The target is MTH1.

Target sequence: MTGNDTHVIGVACIIQDPQNGRVLLQHRAKDPGSGLYVLPGGKLEAERADVGMARELREELCLDLDPAGLRPVWHANDTLGNGDPLLMLYFRAYAFAGEVRNAEPEKCHGLVWSHIYTFAEADPLHFMNLPMWENDRQALRATLQFLR

Starting minibinder: METVLELMNKAKDDDEALDVIFEYAPPDATSEELKEIYDAVLEYIAQYPNDKKKQKIFLLAMLEKVQFAIEANPGGDYSLISIEEIRARIKALD

Here is the predicted structure of the unmutated complex.
Amino acid sequence: MTGNDTHVIGVACIIQDPQNGRVLLQHRAKDPGSGLYVLPGGKLEAERADVGMARELREELCLDLDPAGLRPVWHANDTLGNGDPLLMLYFRAYAFAGEVRNAEPEKCHGLVWSHIYTFAEADPLHFMNLPMWENDRQALRATLQFLR
Amino acid sequence: METVLELMNKAKDDDEALDVIFEYAPPDATSEELKEIYDAVLEYIAQYPNDKKKQKIFLLAMLEKVQFAIEANPGGDYSLISIEEIRARIKALD
């Protein structure tokens, strides 16, 4: 095989608390993206995408979800800092605020259960007003706007 | 016992009023509970006929509450609620 013709695959999850509709974000403490609010996620290993997503949620949040309950909802293309192409796969899941913990405090300042909507900002979607990776913003926007 | 609309009107601001939609009934709300909430949402936003942003946001939250209930109990009876009607009302505000 000559050249790099494969993507790095990333997974991220939109986790909502069904009791109040809020979305779980991580406030990053480490580069890349230190200071950003991000969806929980990571790089996929040699595994099914839903299994890798569940593994990342367990590692980062102590959240133990059945991979079959993770719903794929969005995808995006990006580029890693080293130039490698990245494909992000986005999932949706539900969890309650008391079920998750910040298991990686050296990488994450804390967990934030963010309101979806706001009356106090220019954009009524709260996450559009937060410092986030653009792909995470677009995944949230597209997913919430495509509610059947 | 207070009604959904009374709880919404007692809220200190719009964000607290919005929370009532989610908090009034459990995530697996019944068709009857969803209709009770929806009727209150319609009556609440009717108090603000010139505020399209407020009306749209409350209707979007109502739509999300319905979706939560369906996800929690896919085999349930949701005949008292029309997602199509809620979406049409949202579109009419665009």

All the structures and binding outcomes here are computed predictions, not measurements.

The first candidate swaps Leu18 to Lys in the binder's helix 2, and it is likely a poorer binder than the start. Leu18 rests against the target's Tyr117, while the lysine version cannot be placed reliably on MTH1. A charged tip is probably a poor substitute for a hydrophobic side chain against that ring. The starting design remains the current lead.

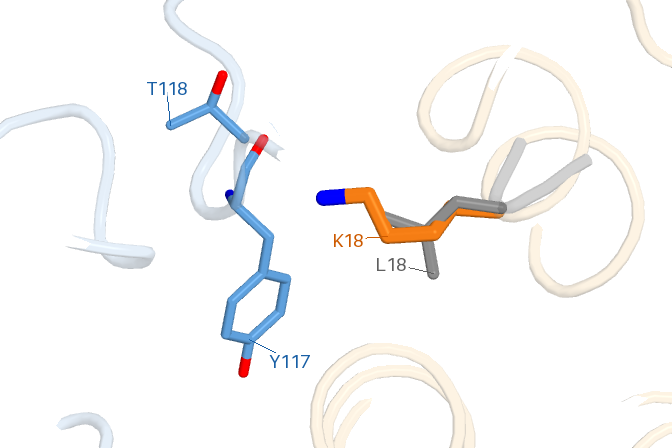
Leu18 to Lys on the starting pose, near target Tyr117 and Thr118, with the old side chain gray, the new one orange and target residues blue. Dashes in these pictures mark polar contacts in a single prediction; the discussion ignores those that don't recur across predictions.

Next is Lys54 to Leu in helix 4, which is predicted to bind about as strongly as the current lead. Both side chains lie against the target's Phe119, suggesting that this contact needs only a hydrocarbon stretch. Elsewhere, binder Glu71 loses its salt bridge to target Arg71. The swap is not kept.

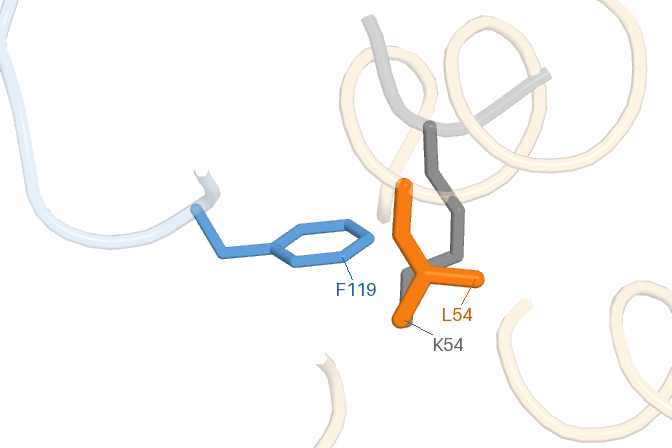
Lys54 to Leu beside target Phe119.

Combining Asp15 to Arg, Ile83 to Val and Arg87 to Asp is expected to leave the binder less able to bind. In the lead, Asp15 grazes target residues 117 to 119, Ile83 makes no lasting contact, and Arg87 leans on target Arg148. The candidate has no dependable pose, so the two charge reversals are only suspects. The lead stands.

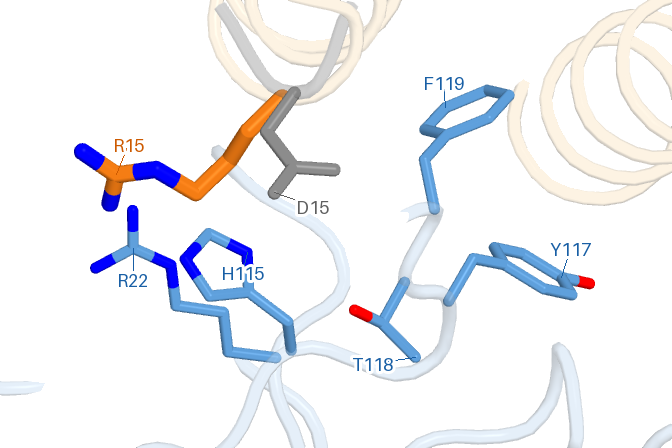
Asp15 to Arg on the lead's pose, with target Arg22, His115, Tyr117, Thr118 and Phe119.

For Gln67 to Val, predicted affinity stays about level. Valine settles against the target's Leu147, which glutamine only brushes. Binder Asp19 also gains a hydrogen bond to target His115, while binder Pro27 leaves target Phe96. These small changes may cancel out, and Gln67 stays.

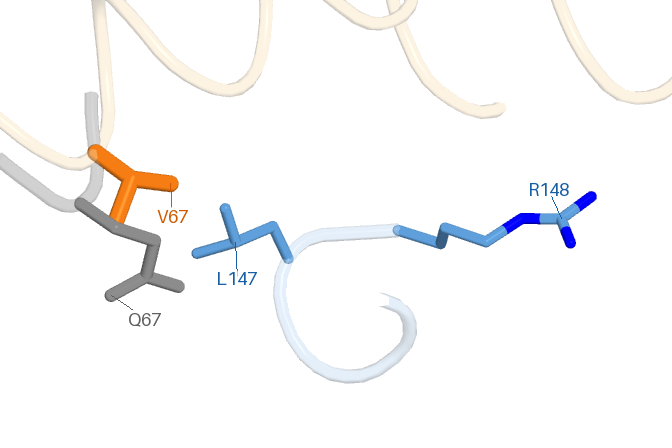
Gln67 to Val near target Leu147 and Arg148.

With Asp14 to Phe, Leu63 to Asp and Phe68 to Tyr, the binder is modelled as binding less readily. In the lead, Asp14 meets target Phe119, Leu63 meets target Leu147, and Phe68 covers the target's Gln16, Pro18, Gly21 and Tyr94. A carboxylate against Leu147 is a plausible cost, but with three swaps and an uncertain structure, that is a guess. None is carried forward.

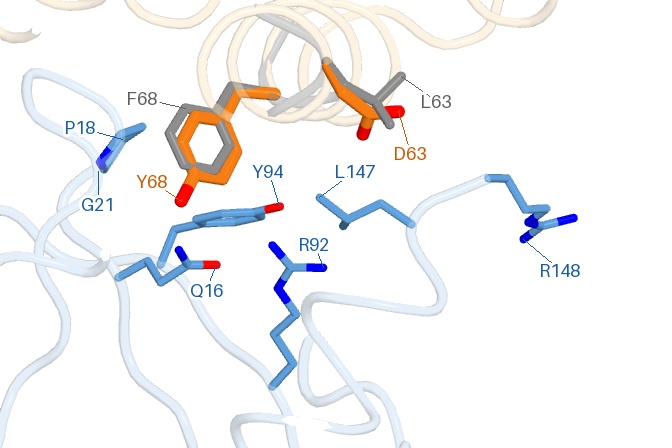
Phe68 to Tyr and Leu63 to Asp on the lead's pose, with target Gln16, Pro18, Tyr94 and Leu147.

Introduced together, Phe22 to Val, Glu23 to Asp and Leu60 to Asn are a predicted setback for binding. Phe22 lies on the target's loop at Asn20 and Gly21, Glu23 skims target Gln19, and Leu60 touches target Tyr117. No trustworthy complex emerges for the candidate. Shrinking the ring and making position 60 polar would both remove hydrophobic surface, which may be the trouble. The lead is unchanged.

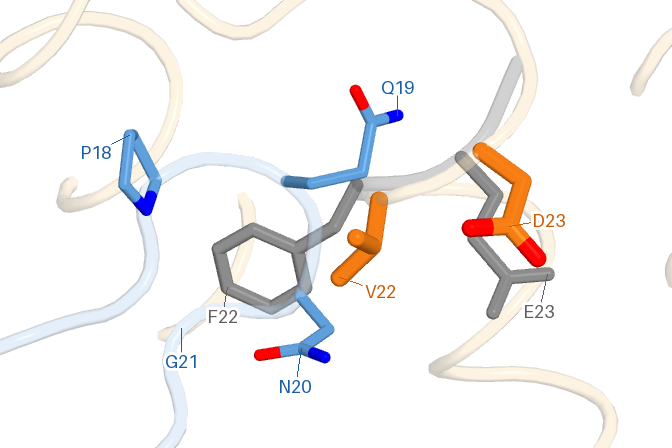
Phe22 to Val and Glu23 to Asp on the lead's pose, along target Pro18 through Gly21.

Asp14 to Met, Phe68 to Val and Glu71 to Arg together likely make a poorer binder than the current lead. The new contacts are unclear, so only the old ones offer clues. Asp14 sits by target Phe119, valine probably cannot cover the patch under Phe68, and reversing the charge of binder Glu71 would turn its salt bridge with the target's own Arg71 into repulsion. The set is dropped.

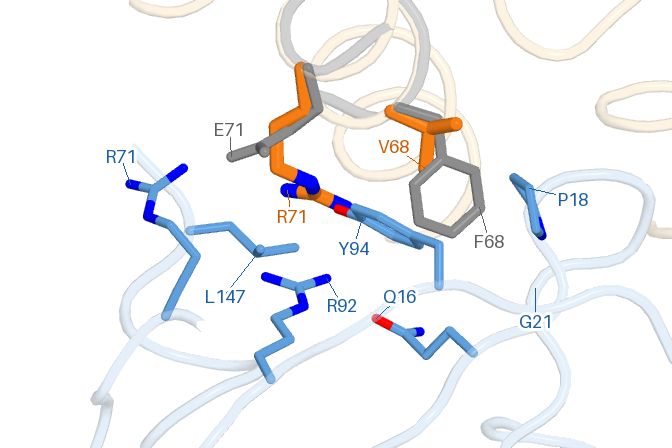
Phe68 to Val and Glu71 to Arg on the lead's pose, with target Gln16, Pro18, Arg71 and Tyr94.

Next is Glu64 to Gln in helix 4, which is predicted to bind far more strongly than the current lead. Glutamate hydrogen-bonds to target Gln16, forms a salt bridge with Arg92 and touches Leu147. Glutamine gives up the salt bridge, keeps the other two, and both hydrogen-bonds to and rests against target Tyr117. An amide can donate hydrogen bonds as well as accept them and is cheaper to bury than a carboxylate, which may explain the gain.

Elsewhere, binder Asp15, Leu18 and Asp19 all engage target His115, while binder Asp14 and Lys54 leave target Phe119 and binder Pro27 leaves target Phe96. This candidate becomes the current lead.

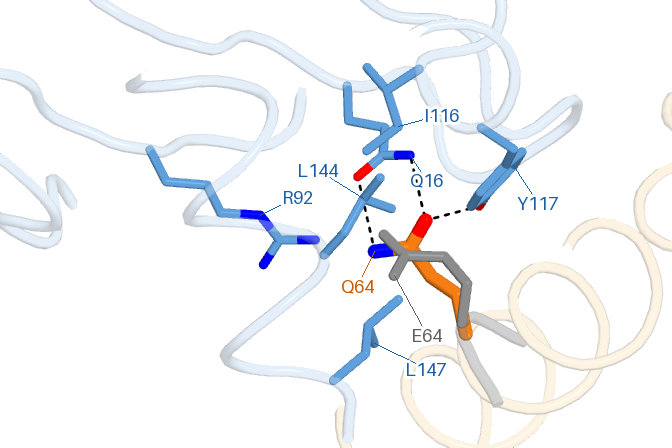
Glu64 to Gln among target Gln16, Arg92, Tyr117 and Leu147.

Combining Glu23 to Tyr, Gln67 to Met and Glu71 to Ile is expected to leave the binder far less able to bind. In the lead, Glu23 touches target Asn20, Gln67 touches target Leu147, and Glu71 bonds to target Arg71 and Tyr94. None of the replacements holds a steady contact, the binder shifts, and helix 2 loses contacts with target His115. The damage cannot be assigned to one swap from this candidate, and all are discarded.

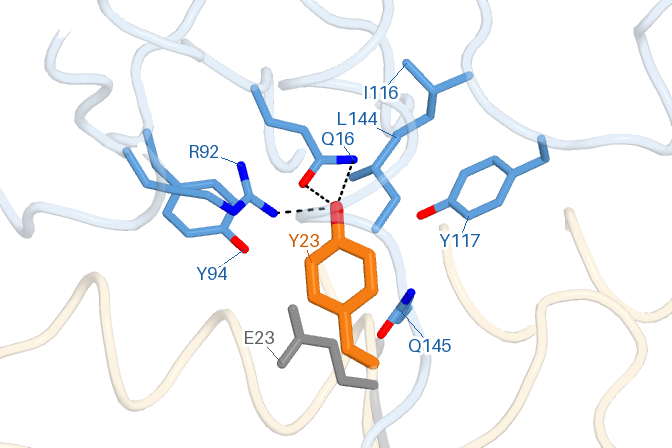
Glu23 to Tyr, with the lead laid onto the candidate's pose, near target Gln16, Arg92, Tyr94 and Tyr117.

For Lys53 to Leu, Gln67 to Leu and Lys91 to Arg, predicted affinity rises. Position 53 trades target Pro124 for Glu121 and His126, Leu67 touches target Leu147 more lightly than glutamine does, and position 91 now just reaches target Arg148. Binder Lys56 gains a salt bridge to target Glu121, and Gln64 exchanges its hydrogen bond to target Gln16 for one to Arg92. A better fit around Glu121 could be responsible, though no swap is isolated. All three pass into the current lead.

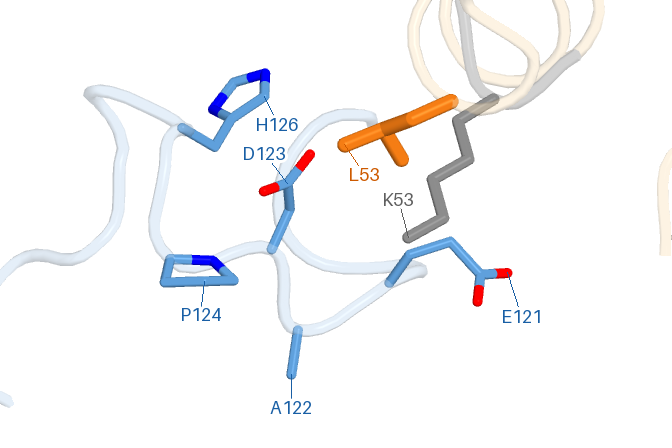
Lys53 to Leu beside target Glu121, Pro124 and His126.

With Glu23 to Tyr alone, the binder is modelled as binding far less readily. Glutamate sits against target Asn20, whereas tyrosine only grazes Gln19. That modest change hardly explains so large a drop, but the result suggests that Tyr23 also hurt the earlier triple swap. Glu23 stays.

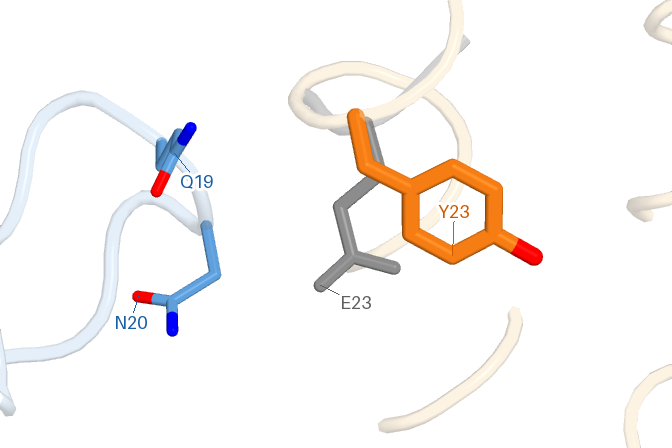
Glu23 to Tyr near target Gln19 and Asn20.

Introduced together, Glu33 to Gln, Leu53 to Lys and Ala92 to Lys are predicted to be roughly neutral for binding. Positions 33 and 92 have no stable contact with MTH1 before or after, and the restored Lys53 keeps target Glu121 while losing His126. This hints that Leu53 is not essential to the lead's earlier gain. The lead is retained.

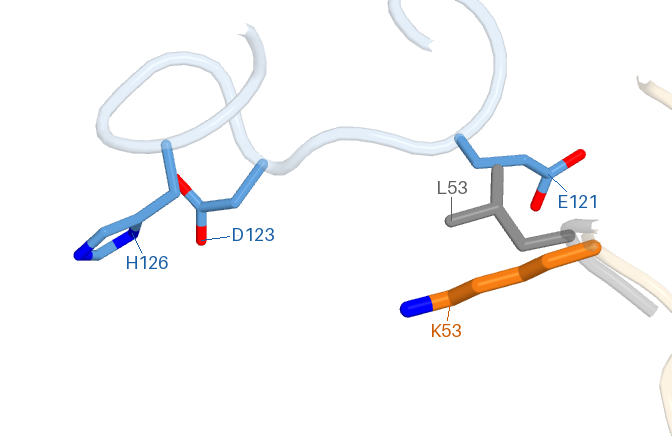
Leu53 to Lys with target Glu121, Asp123 and His126.

Asp14 to Leu in helix 2 likely gives a far poorer binder than the current lead. Neither residue makes a lasting contact with the target, yet the candidate docks differently, so direct contacts offer no explanation. Aspartate might stabilize the start of its helix, or an exposed leucine might favor another orientation. The swap is left out.

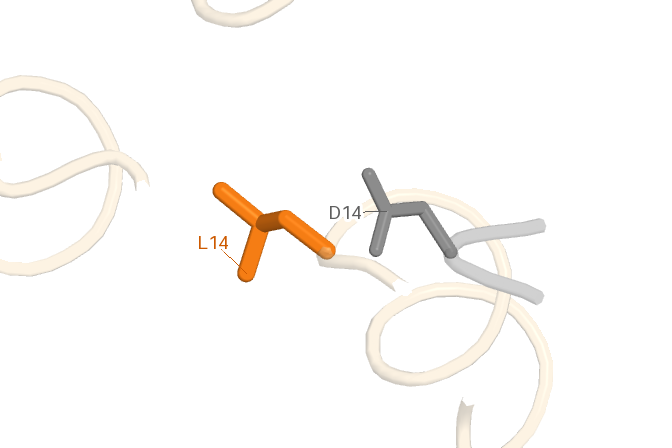
Asp14 to Leu, with the lead laid onto the candidate's pose and no target residue close enough to draw.

Next come Phe22 to Asp, Arg87 to Gln and Asp94 to Glu, in a candidate predicted to bind far more weakly. In the lead, Phe22 spans target Asn20, Gly21, His115 and Tyr117. Arg87 hydrogen-bonds to the backbone of target Leu147 and lies along Arg148, which also forms a salt bridge with binder Asp94. The candidate finds no convincing pose. Replacing a well-packed ring with a small acid is the likeliest cause, though the other swaps may contribute. The lead holds.

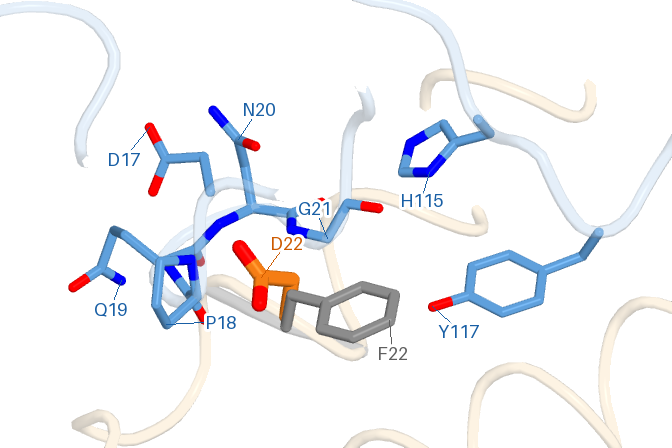
Phe22 to Asp on the lead's pose, with target Asn20, Gly21, His115 and Tyr117.

Phe22 to His is expected to leave the binder far less able to bind. Histidine keeps target Asn20 and Gly21 but loses His115 and Tyr117. The smaller, more polar ring apparently cannot bridge the two stretches of MTH1, which fits the poorer results of the candidates carrying valine or aspartate here. Phe22 stays.

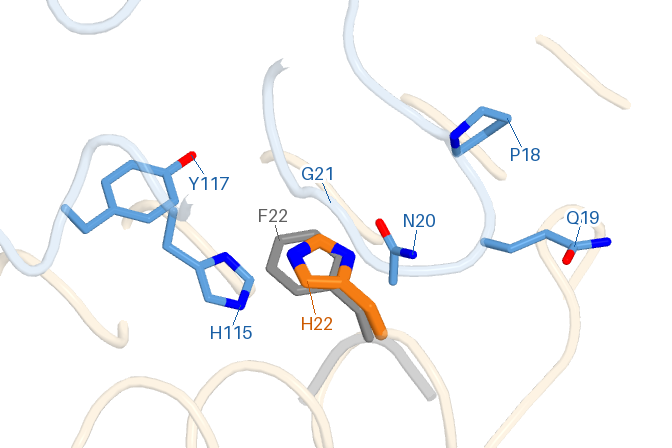
Phe22 to His among target Asn20, Gly21, His115 and Tyr117.

The best design overall carries Lys53 to Leu, Glu64 to Gln, Gln67 to Leu and Lys91 to Arg. It has a confidently modelled interface and is predicted to bind far better than the start.

Final sequence: METVLELMNKAKDDDEALDVIFEYAPPDATSEELKEIYDAVLEYIAQYPNDKLKQKIFLLAMLQKVLFAIEANPGGDYSLISIEEIRARIRALD

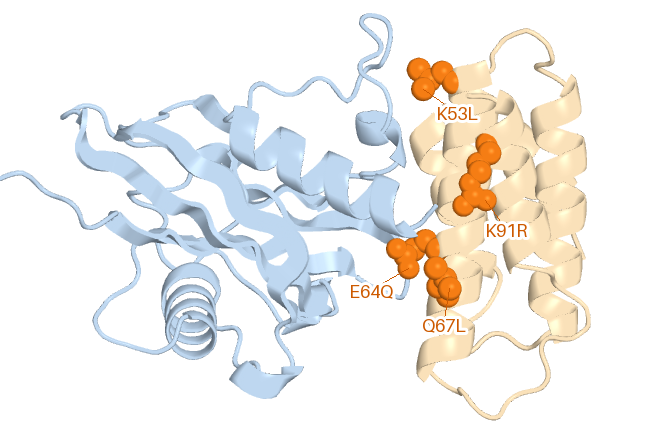
The whole final complex, with MTH1 pale blue, the binder pale orange and side chains that differ from the start as orange spheres.

Against MTH1, the predictions most clearly favor a neutral amide at binder position 64, among the target's Arg92, Tyr117 and Leu147, and a large hydrophobic ring at 22, linking target Asn20 and Gly21 to His115 and Tyr117. Single swaps also favor leucine over lysine at 18, aspartate over leucine at 14 and glutamate over tyrosine at 23.

Combined swaps give weaker support for keeping hydrophobic Leu60 and Leu63 by the target's C-terminal end, aromatic Phe68 and acidic Glu71 by target Tyr94, and Arg87 against the backbone of target Leu147. Binder positions 53, 54 and 67 look more forgiving. The things to avoid, by these predictions, are charging the hydrophobic contacts, shrinking the aromatic anchors, and assuming that an acid with little or no target contact is free to replace.